The target is a bacterial GFA family protein.

Target sequence: MSSKGITGQCLCGDIKLVVATPPDHFEACHCDMCRRWGGGAFLAFDGGCDVVVTGTPSVYDSSEWAERGFCGSCGSHLFYRIKQNQQYMLPMGLFPELKQTPFTQEIFIDEKPSYYGFANETKKMTGEEAFAAFAAQGRENEE

Starting nanobody, numbered sequentially along its chain: EVQLVESGGGVVQPGGSLRLSCVASRIDIKIAFMAWYRQTPGNQRDWLATIIPDGRTYYADSVKGRFTVSRDNAKNTVYLQMNSLRPEDTALYYCRDVFLKYWGQGTLVTVSS

Predicted structure:
């Protein structure tokens, strides 16, 4: 595989995702909804708006601005997606090529429970700080 | 096409108050992250406040306690209430749809000495 484009899939293979621009970093989200959804921090990267999905994911309308996709057959969590612009946040684990991608950022650190932590050196932001950074930089806003 | 139109700027004395409005067209602010920024000449736009669809609000430290962001979904309008204004609040004020990355034209606030 070249550094252009990466492919991920659900556990059963029914749903495949192609991301045109591979990420240069990823983050963890510790918010209450992400932890309830996946059982822990959501380790994800910004896939942008040009993600191609093959197959038919089940979609849950999780908030007024976002939705979460999963495979109806095997239950694999596939994406968090912004409704307004169709921007995808994608689980790192779906993309086996991403073993070297730096873990640089943790958001909603104020919602992280005390029973876990990452040894990595990361920039840590509260939800308020993450919204401020997102608004100022035009970057994606995690919930 | 999306349009954001700010209004309500003007000249006010230090300690005064002003309410800015941002009327949106061709987007539904009900599902949007809407933010206010300000800019002085030669500088980047500074983030001030954001309101998200469920009504939660977030503020930069420089305006917390003095500025309040709110909205009226029926009028598709976002507001910025500015109290206890200072000369350093003099700037061009913009609203923004964060995910669609649209800006308005801005409305000028001058806090005269």
């Amino acid at each position: 595989m070249s550094s252009k484009g990466i492919t991920g899939q659900c556990l059963c293979g029914d749903i495949k995702l192609v991301v045109a621009t591979p990420p240069d970093h990823f983050e963890a989200c510790h918010c209450d909804m992400c932890r309830r959804w996946g059982g822990g921090a959501f380790l994800a990267f910004d896939g942008g708006c040009d993600v191609v999905v093959t197959g038919t994911p089940s979609v849950y309308d999780s908030s007024e601005w976002a939705e979460r996709g999963f495979c109806g057959s095997c239950g694999s969590h596939l994406f968090y997606r912004i409704k307004q612009n169709q921007q995808y946040m994608l689980p790192m684990g779906l993309f086996p090529e991403l073993k070297q991608t730096p873990f640089t950022q943790e958001i909603f650190i104020d919602e992280k429970p005390s029973y876990y932590g990452f040894a990595n050196e990361t920039k840590k932001m509260t939800g308020e700080e993450a919204f401020a950074a997102f608004a100022a930089q035009g970057r994606e806003n995690e919930e | 096409e999306v349009q954001l139109v700010e209004s309500g700027g003007g000249v006010v004395q230090p300690g005064g108050s002003l309410r800015l409005s941002c009327v949106a067209s061709r987007i539904d602010i009900k599902i949007a992250f809407m933010a206010w920024y300000r800019q002085t000449p030669g500088n980047q736009r500074d983030w001030l406040a954001t309101i998200i669809p469920d009504g939660r609000t977030y503020y930069a430290d420089s305006v917390k306690g003095r500025f309040t962001v709110s909205r009226d979904n029926a009028k598709n309008t976002v507001y910025l209430q500015m109290n206890s204004l200072r000369p350093e609040d003099t700037a061009l004020y913009y609203c923004r749809d964060v995910f669609l990355k649209y800006w308005g034209q801005g409305t000028l606030v001058t806090v005269s000495s």

All structures and effects on binding described here are computed, not measured.

## Step 1: R56→M

Introducing R56→M into CDR2 leaves the binder's predicted affinity about the same. The arginine only grazes target W65, and the methionine finds no lasting partner, so little seems to depend on this side chain. Elsewhere, binder W47, T50 and L100 gain contacts, while binder K64 loses its salt bridge to target E128. The starting design remains the reference, the best design so far, on which each new mutation is made.

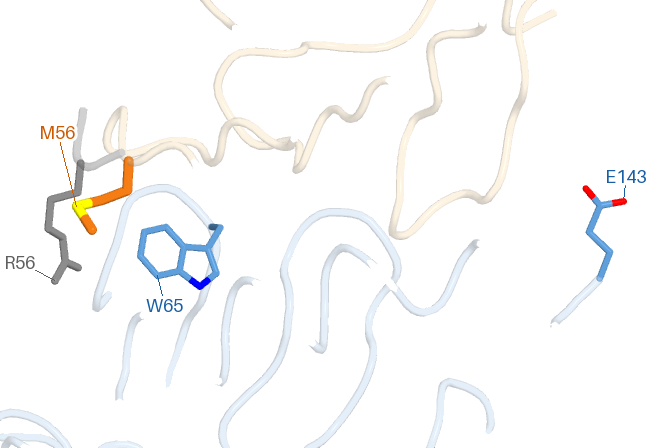
R56→M with target W65 and E143, showing the old side chain in gray, the new one in orange and target residues in blue. Dashes in these pictures mark polar contacts in a single prediction; the text follows the consensus of the predictions, so the two can differ.

## Step 2: P53→D

The CDR2 mutation P53→D is predicted to make the nanobody bind far worse. The proline rests against target E64 and W65, whereas the aspartate variant cannot be placed reliably on the target. A negative charge beside E64 may be the cause, though there are no new contacts to confirm it. Proline stays.

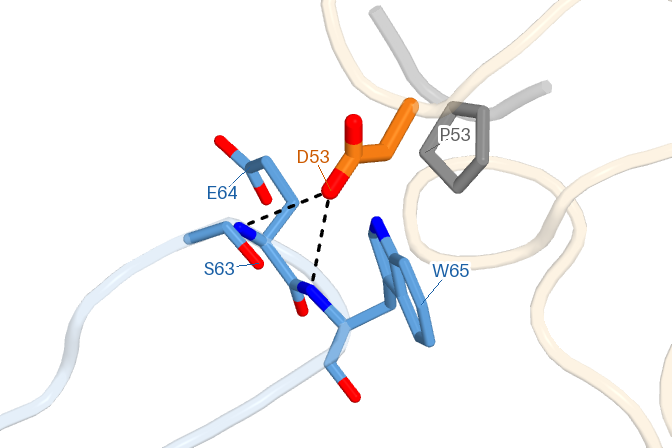
P53→D with target S63, E64 and W65.

## Step 3: I27→L

For I27→L in CDR1, modelled binding is essentially unchanged from the reference. Either isomer only brushes target Q84, which suggests that branching matters little at this edge of the interface. Binder W47 gains contact with target A136, and the salt bridge from binder K64 to target E128 disappears. The mutation is not kept.

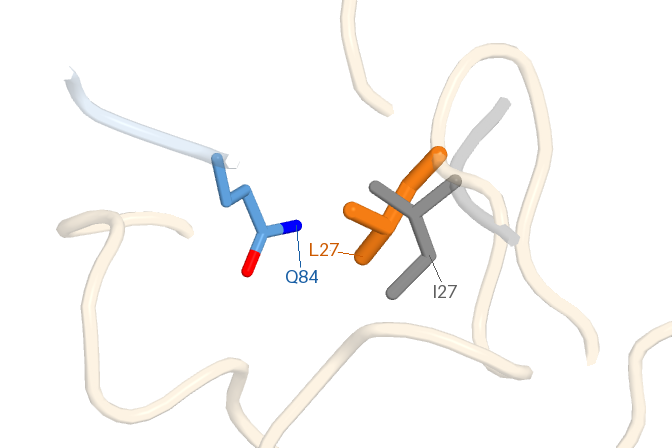
I27→L with target Q84.

## Step 4: D97→L

With D97→L in CDR3, computed binding comes out weaker than for the reference. The aspartate forms a hydrogen bond to target Q84, but leucine has no polar side-chain atoms and scarcely reaches that residue. New interactions elsewhere, including a hydrogen bond from the backbone of binder F33 to Q84, apparently fail to compensate. Aspartate is retained.

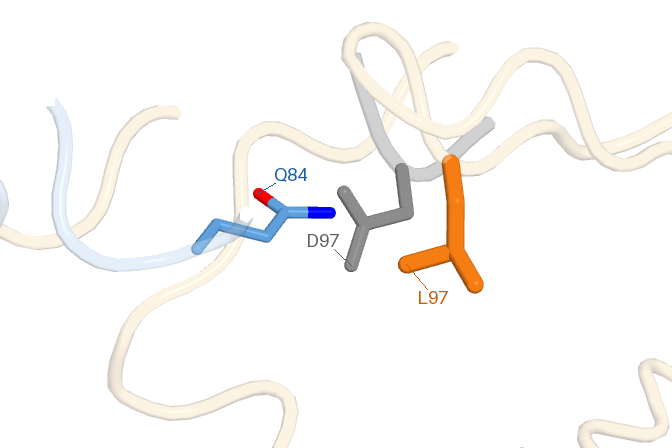
D97→L with target Q84.

## Step 5: P53→A

Introducing P53→A into CDR2 increases the binder's predicted affinity. Alanine keeps the proline's contacts with target E64 and W65, and binder F99 now also meets target W65 and Q84. A small, neutral residue may suit this spot by avoiding both the constraint of proline's ring and the charge of aspartate. This variant becomes the reference.

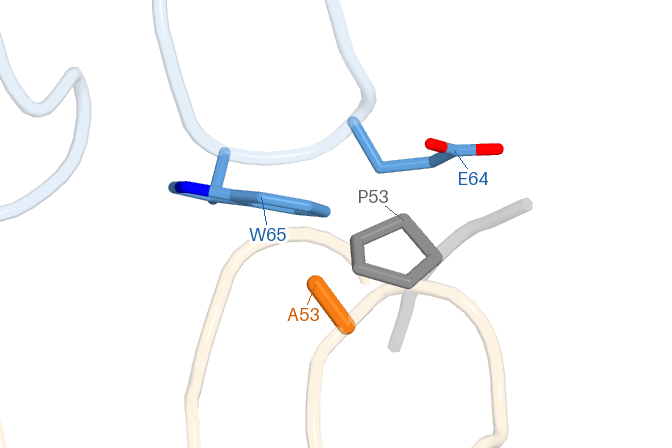
P53→A with target E64 and W65.

## Step 6: F33→M

The CDR1 mutation F33→M is expected to make the nanobody bind worse. In the reference, the phenylalanine lies between target W65 and F134. Methionine touches F131, F134 and A135 on the target's helix but lets go of W65, and binder F99 loses contact with target Q84. A rigid aromatic ring probably bridges the loop and helix better than a flexible chain does, and F33 stays.

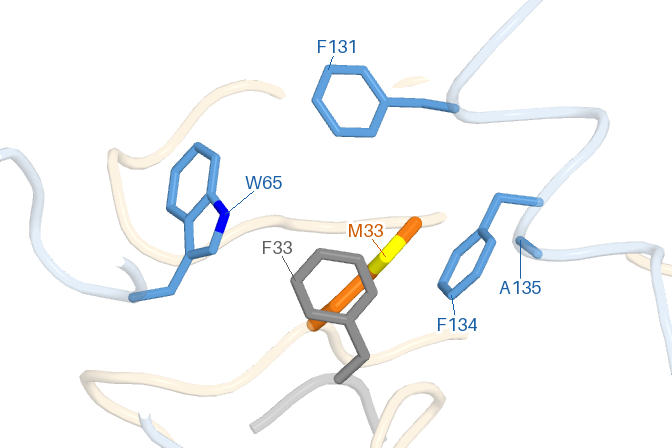
F33→M with target W65, F131, F134 and A135.

## Step 7: D54→T

For D54→T in CDR2, predicted binding deteriorates sharply relative to the reference. Both aspartate and threonine sit against target W65, so the contacts do not explain the loss. Threonine removes a charge and adds a branch near the backbone, either of which could disturb the binder's loop. The mutation is discarded.

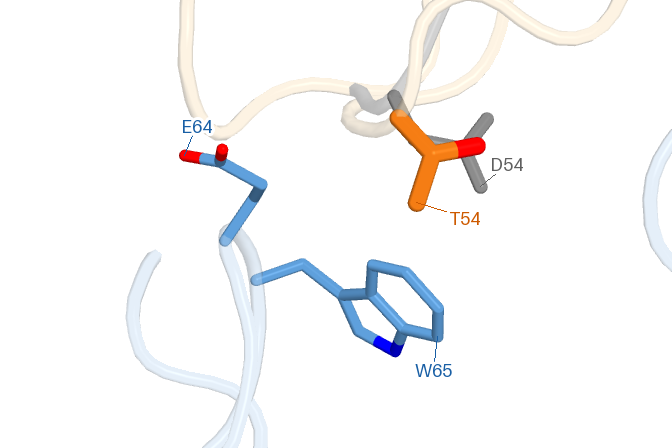
D54→T with target E64 and W65.

## Step 8: I52→F

With I52→F in CDR2, modelled binding comes out stronger than for the reference. Isoleucine contacts target F131, and phenylalanine extends that contact to A135. Nearby, binder W47 gains a hydrogen bond to the backbone of target A135, binder Y58 gains one to target E128, and binder D54 meets target E64. The larger ring seems to cover the helix's nonpolar face more fully and help seat its neighbours. The new reference carries I52→F together with P53→A.

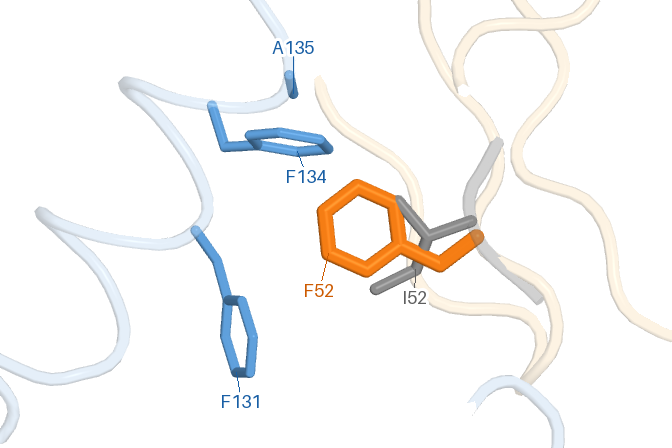
I52→F with target F131, F134 and A135.

## Step 9: L100→I

Introducing L100→I into CDR3 greatly decreases the binder's computed affinity. Leucine spans target Q84 and N85, while isoleucine reaches only Q84. Although binder D97 gains packing against Q84, binder I31, D54 and F99 lose touch with target K83, E64 and W65, respectively. Since the isomers are equal in size, the likely cause is shape: branching closer to the backbone may shift the binder against both target loops. Leucine is retained.

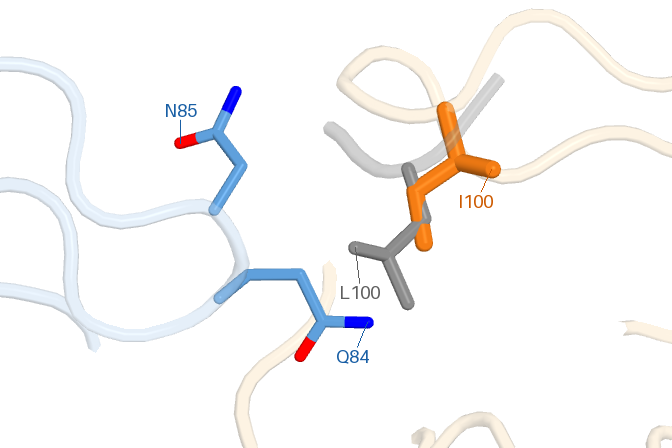
L100→I with target Q84 and N85.

## Step 10: F99→L

The CDR3 mutation F99→L is predicted to make the nanobody bind better. Phenylalanine touches target W65, I82, Q84, N85 and F134, and its backbone forms a hydrogen bond to N85. Leucine keeps only the packing against N85 and F134, so its own contacts do not account for the gain. Binder F52, however, now reaches target W65, hinting that a smaller hydrophobic residue lets the surrounding rings fit together better. F99→L joins the reference.

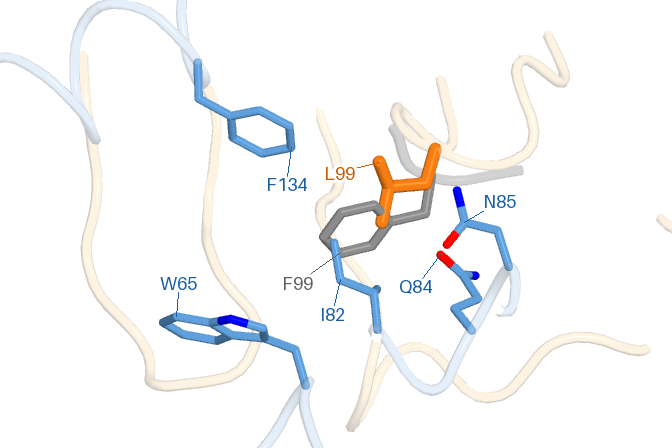
F99→L with target W65, I82, Q84, N85 and F134.

## Step 11: V98→I

For V98→I in CDR3, predicted binding stays level with the reference. Valine hardly reaches target F134, and the longer isoleucine settles against it. An added hydrophobic contact thus need not improve a design, and the mutation is not carried forward.

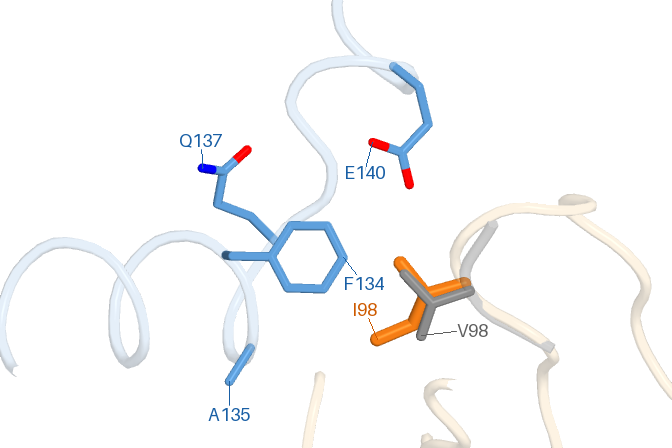
V98→I with target F134, A135, Q137 and E140.

## Step 12: K30→S

With K30→S in CDR1, computed binding comes out about equal to that of the reference. Lysine and serine each make only glancing contact with target E64, so the lysine's opposite charge probably contributes little. Binder L100 also loses contact with target N85, which suggests that this loss alone does not explain the result of L100→I. The reference is unchanged.

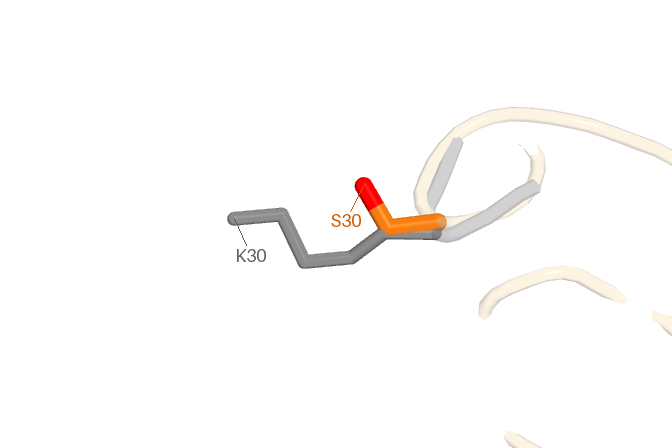
K30→S, with no target residue close enough to be drawn.

## Step 13: L99→K

Introducing L99→K into CDR3 lowers the binder's predicted affinity by a wide margin. Leucine nestles against target N85 and F134, but the lysine variant has no dependable bound arrangement. This site accommodates phenylalanine and leucine, so the cost of burying a charge is a plausible explanation. Leucine stays.

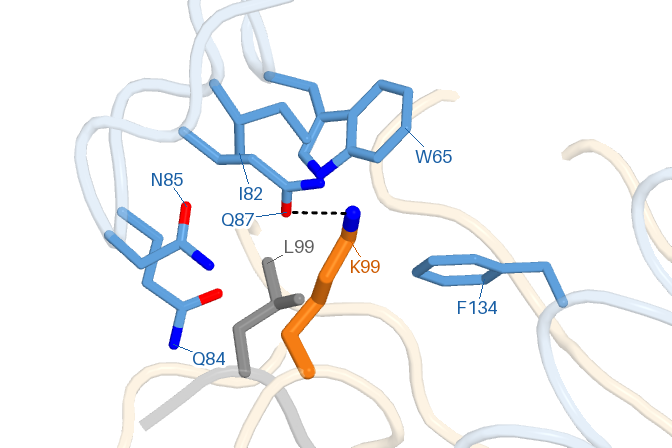
L99→K with target W65, I82, Q84, N85, Q87 and F134.

## Step 14: D54→K

The CDR2 mutation D54→K is expected to make the nanobody bind much worse. Aspartate lies against target W65 and E64, close to the latter's negative charge. Lysine could in principle turn that repulsion into attraction, yet the variant's position on the target becomes uncertain. Because neutral threonine also fares badly, aspartate may be supporting the conformation of the binder's loop. D54 is retained.

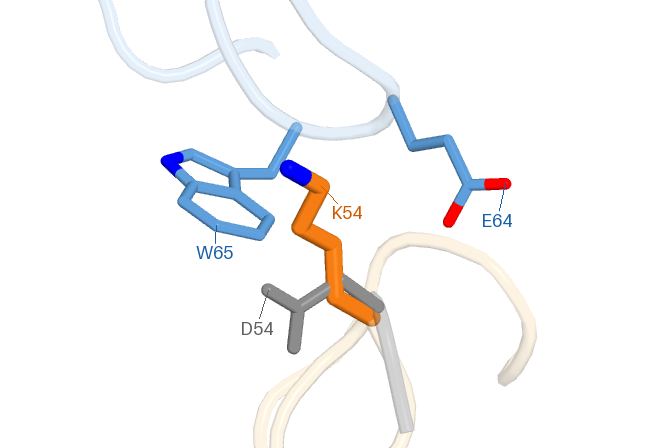
D54→K with target E64 and W65.

## Step 15: Y58→Q

For Y58→Q in CDR2, modelled binding falls far below that of the reference. Tyrosine forms a hydrogen bond to target E128 and lies along E128, F131, A132 and A135. Glutamine touches only A132, and binder F52 loses contact with target F134. Binder D54 no longer sits close to the like charge of target E64, but this appears to be poor compensation for losing a broad ring across the helix. Tyrosine stays.

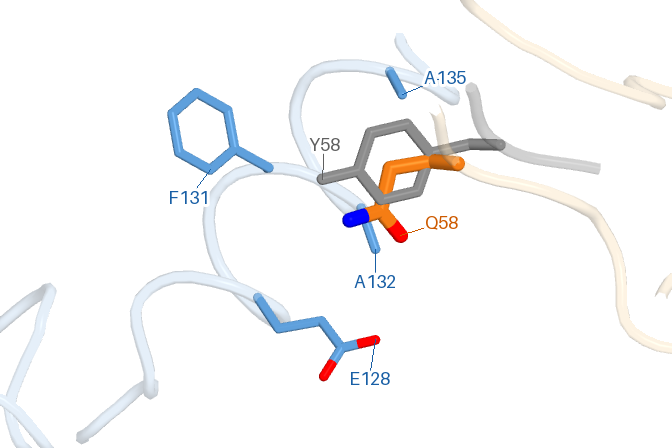
Y58→Q with target E128, F131, A132 and A135.

## The final design

The best design is the reference from step 10, carrying I52→F, P53→A and F99→L. It is predicted to bind far better than the starting nanobody, and its interface is modelled with confidence.

Final sequence: EVQLVESGGGVVQPGGSLRLSCVASRIDIKIAFMAWYRQTPGNQRDWLATIFADGRTYYADSVKGRFTVSRDNAKNTVYLQMNSLRPEDTALYYCRDVLLKYWGQGTLVTVSS

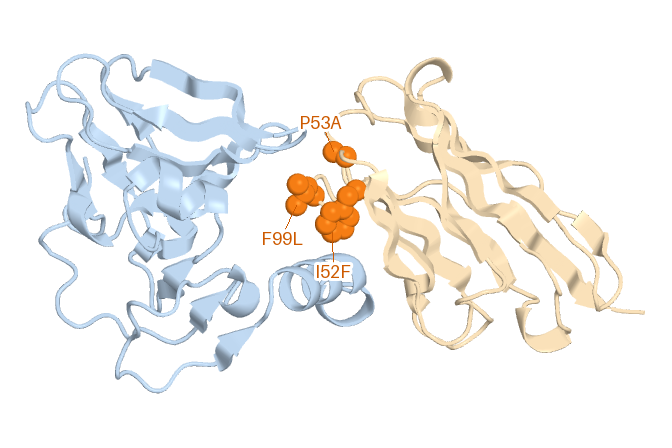
The final complex, with the target in pale blue, the binder in pale orange and side chains that differ from the start as orange spheres.

## What the target wants from a binder

Against the target's helical face from E128 to A135 and the adjacent W65, the predictions favor aromatic rings at binder positions 33, 52 and 58. Binder Y37, W47 and T50 add hydrogen bonds to the target backbone, although no mutation tests their importance. Beside target E64 and W65, the preferred binder residues are a small, neutral alanine at 53 and aspartate at 54, despite the nearby like charge.

Along target Q84 and N85, the predictions favor a hydrogen-bonding aspartate at binder position 97 and leucines at 99 and 100. They disfavor aspartate at 53, threonine or lysine at 54, leucine at 97, lysine at 99, isoleucine at 100, and flexible chains in place of the rings at 33 and 58. Binder positions 27, 30, 56 and 98 tolerate the mutations tried without benefit. The predicted gains all come from adjusting the size and shape of nonpolar side chains already in the interface.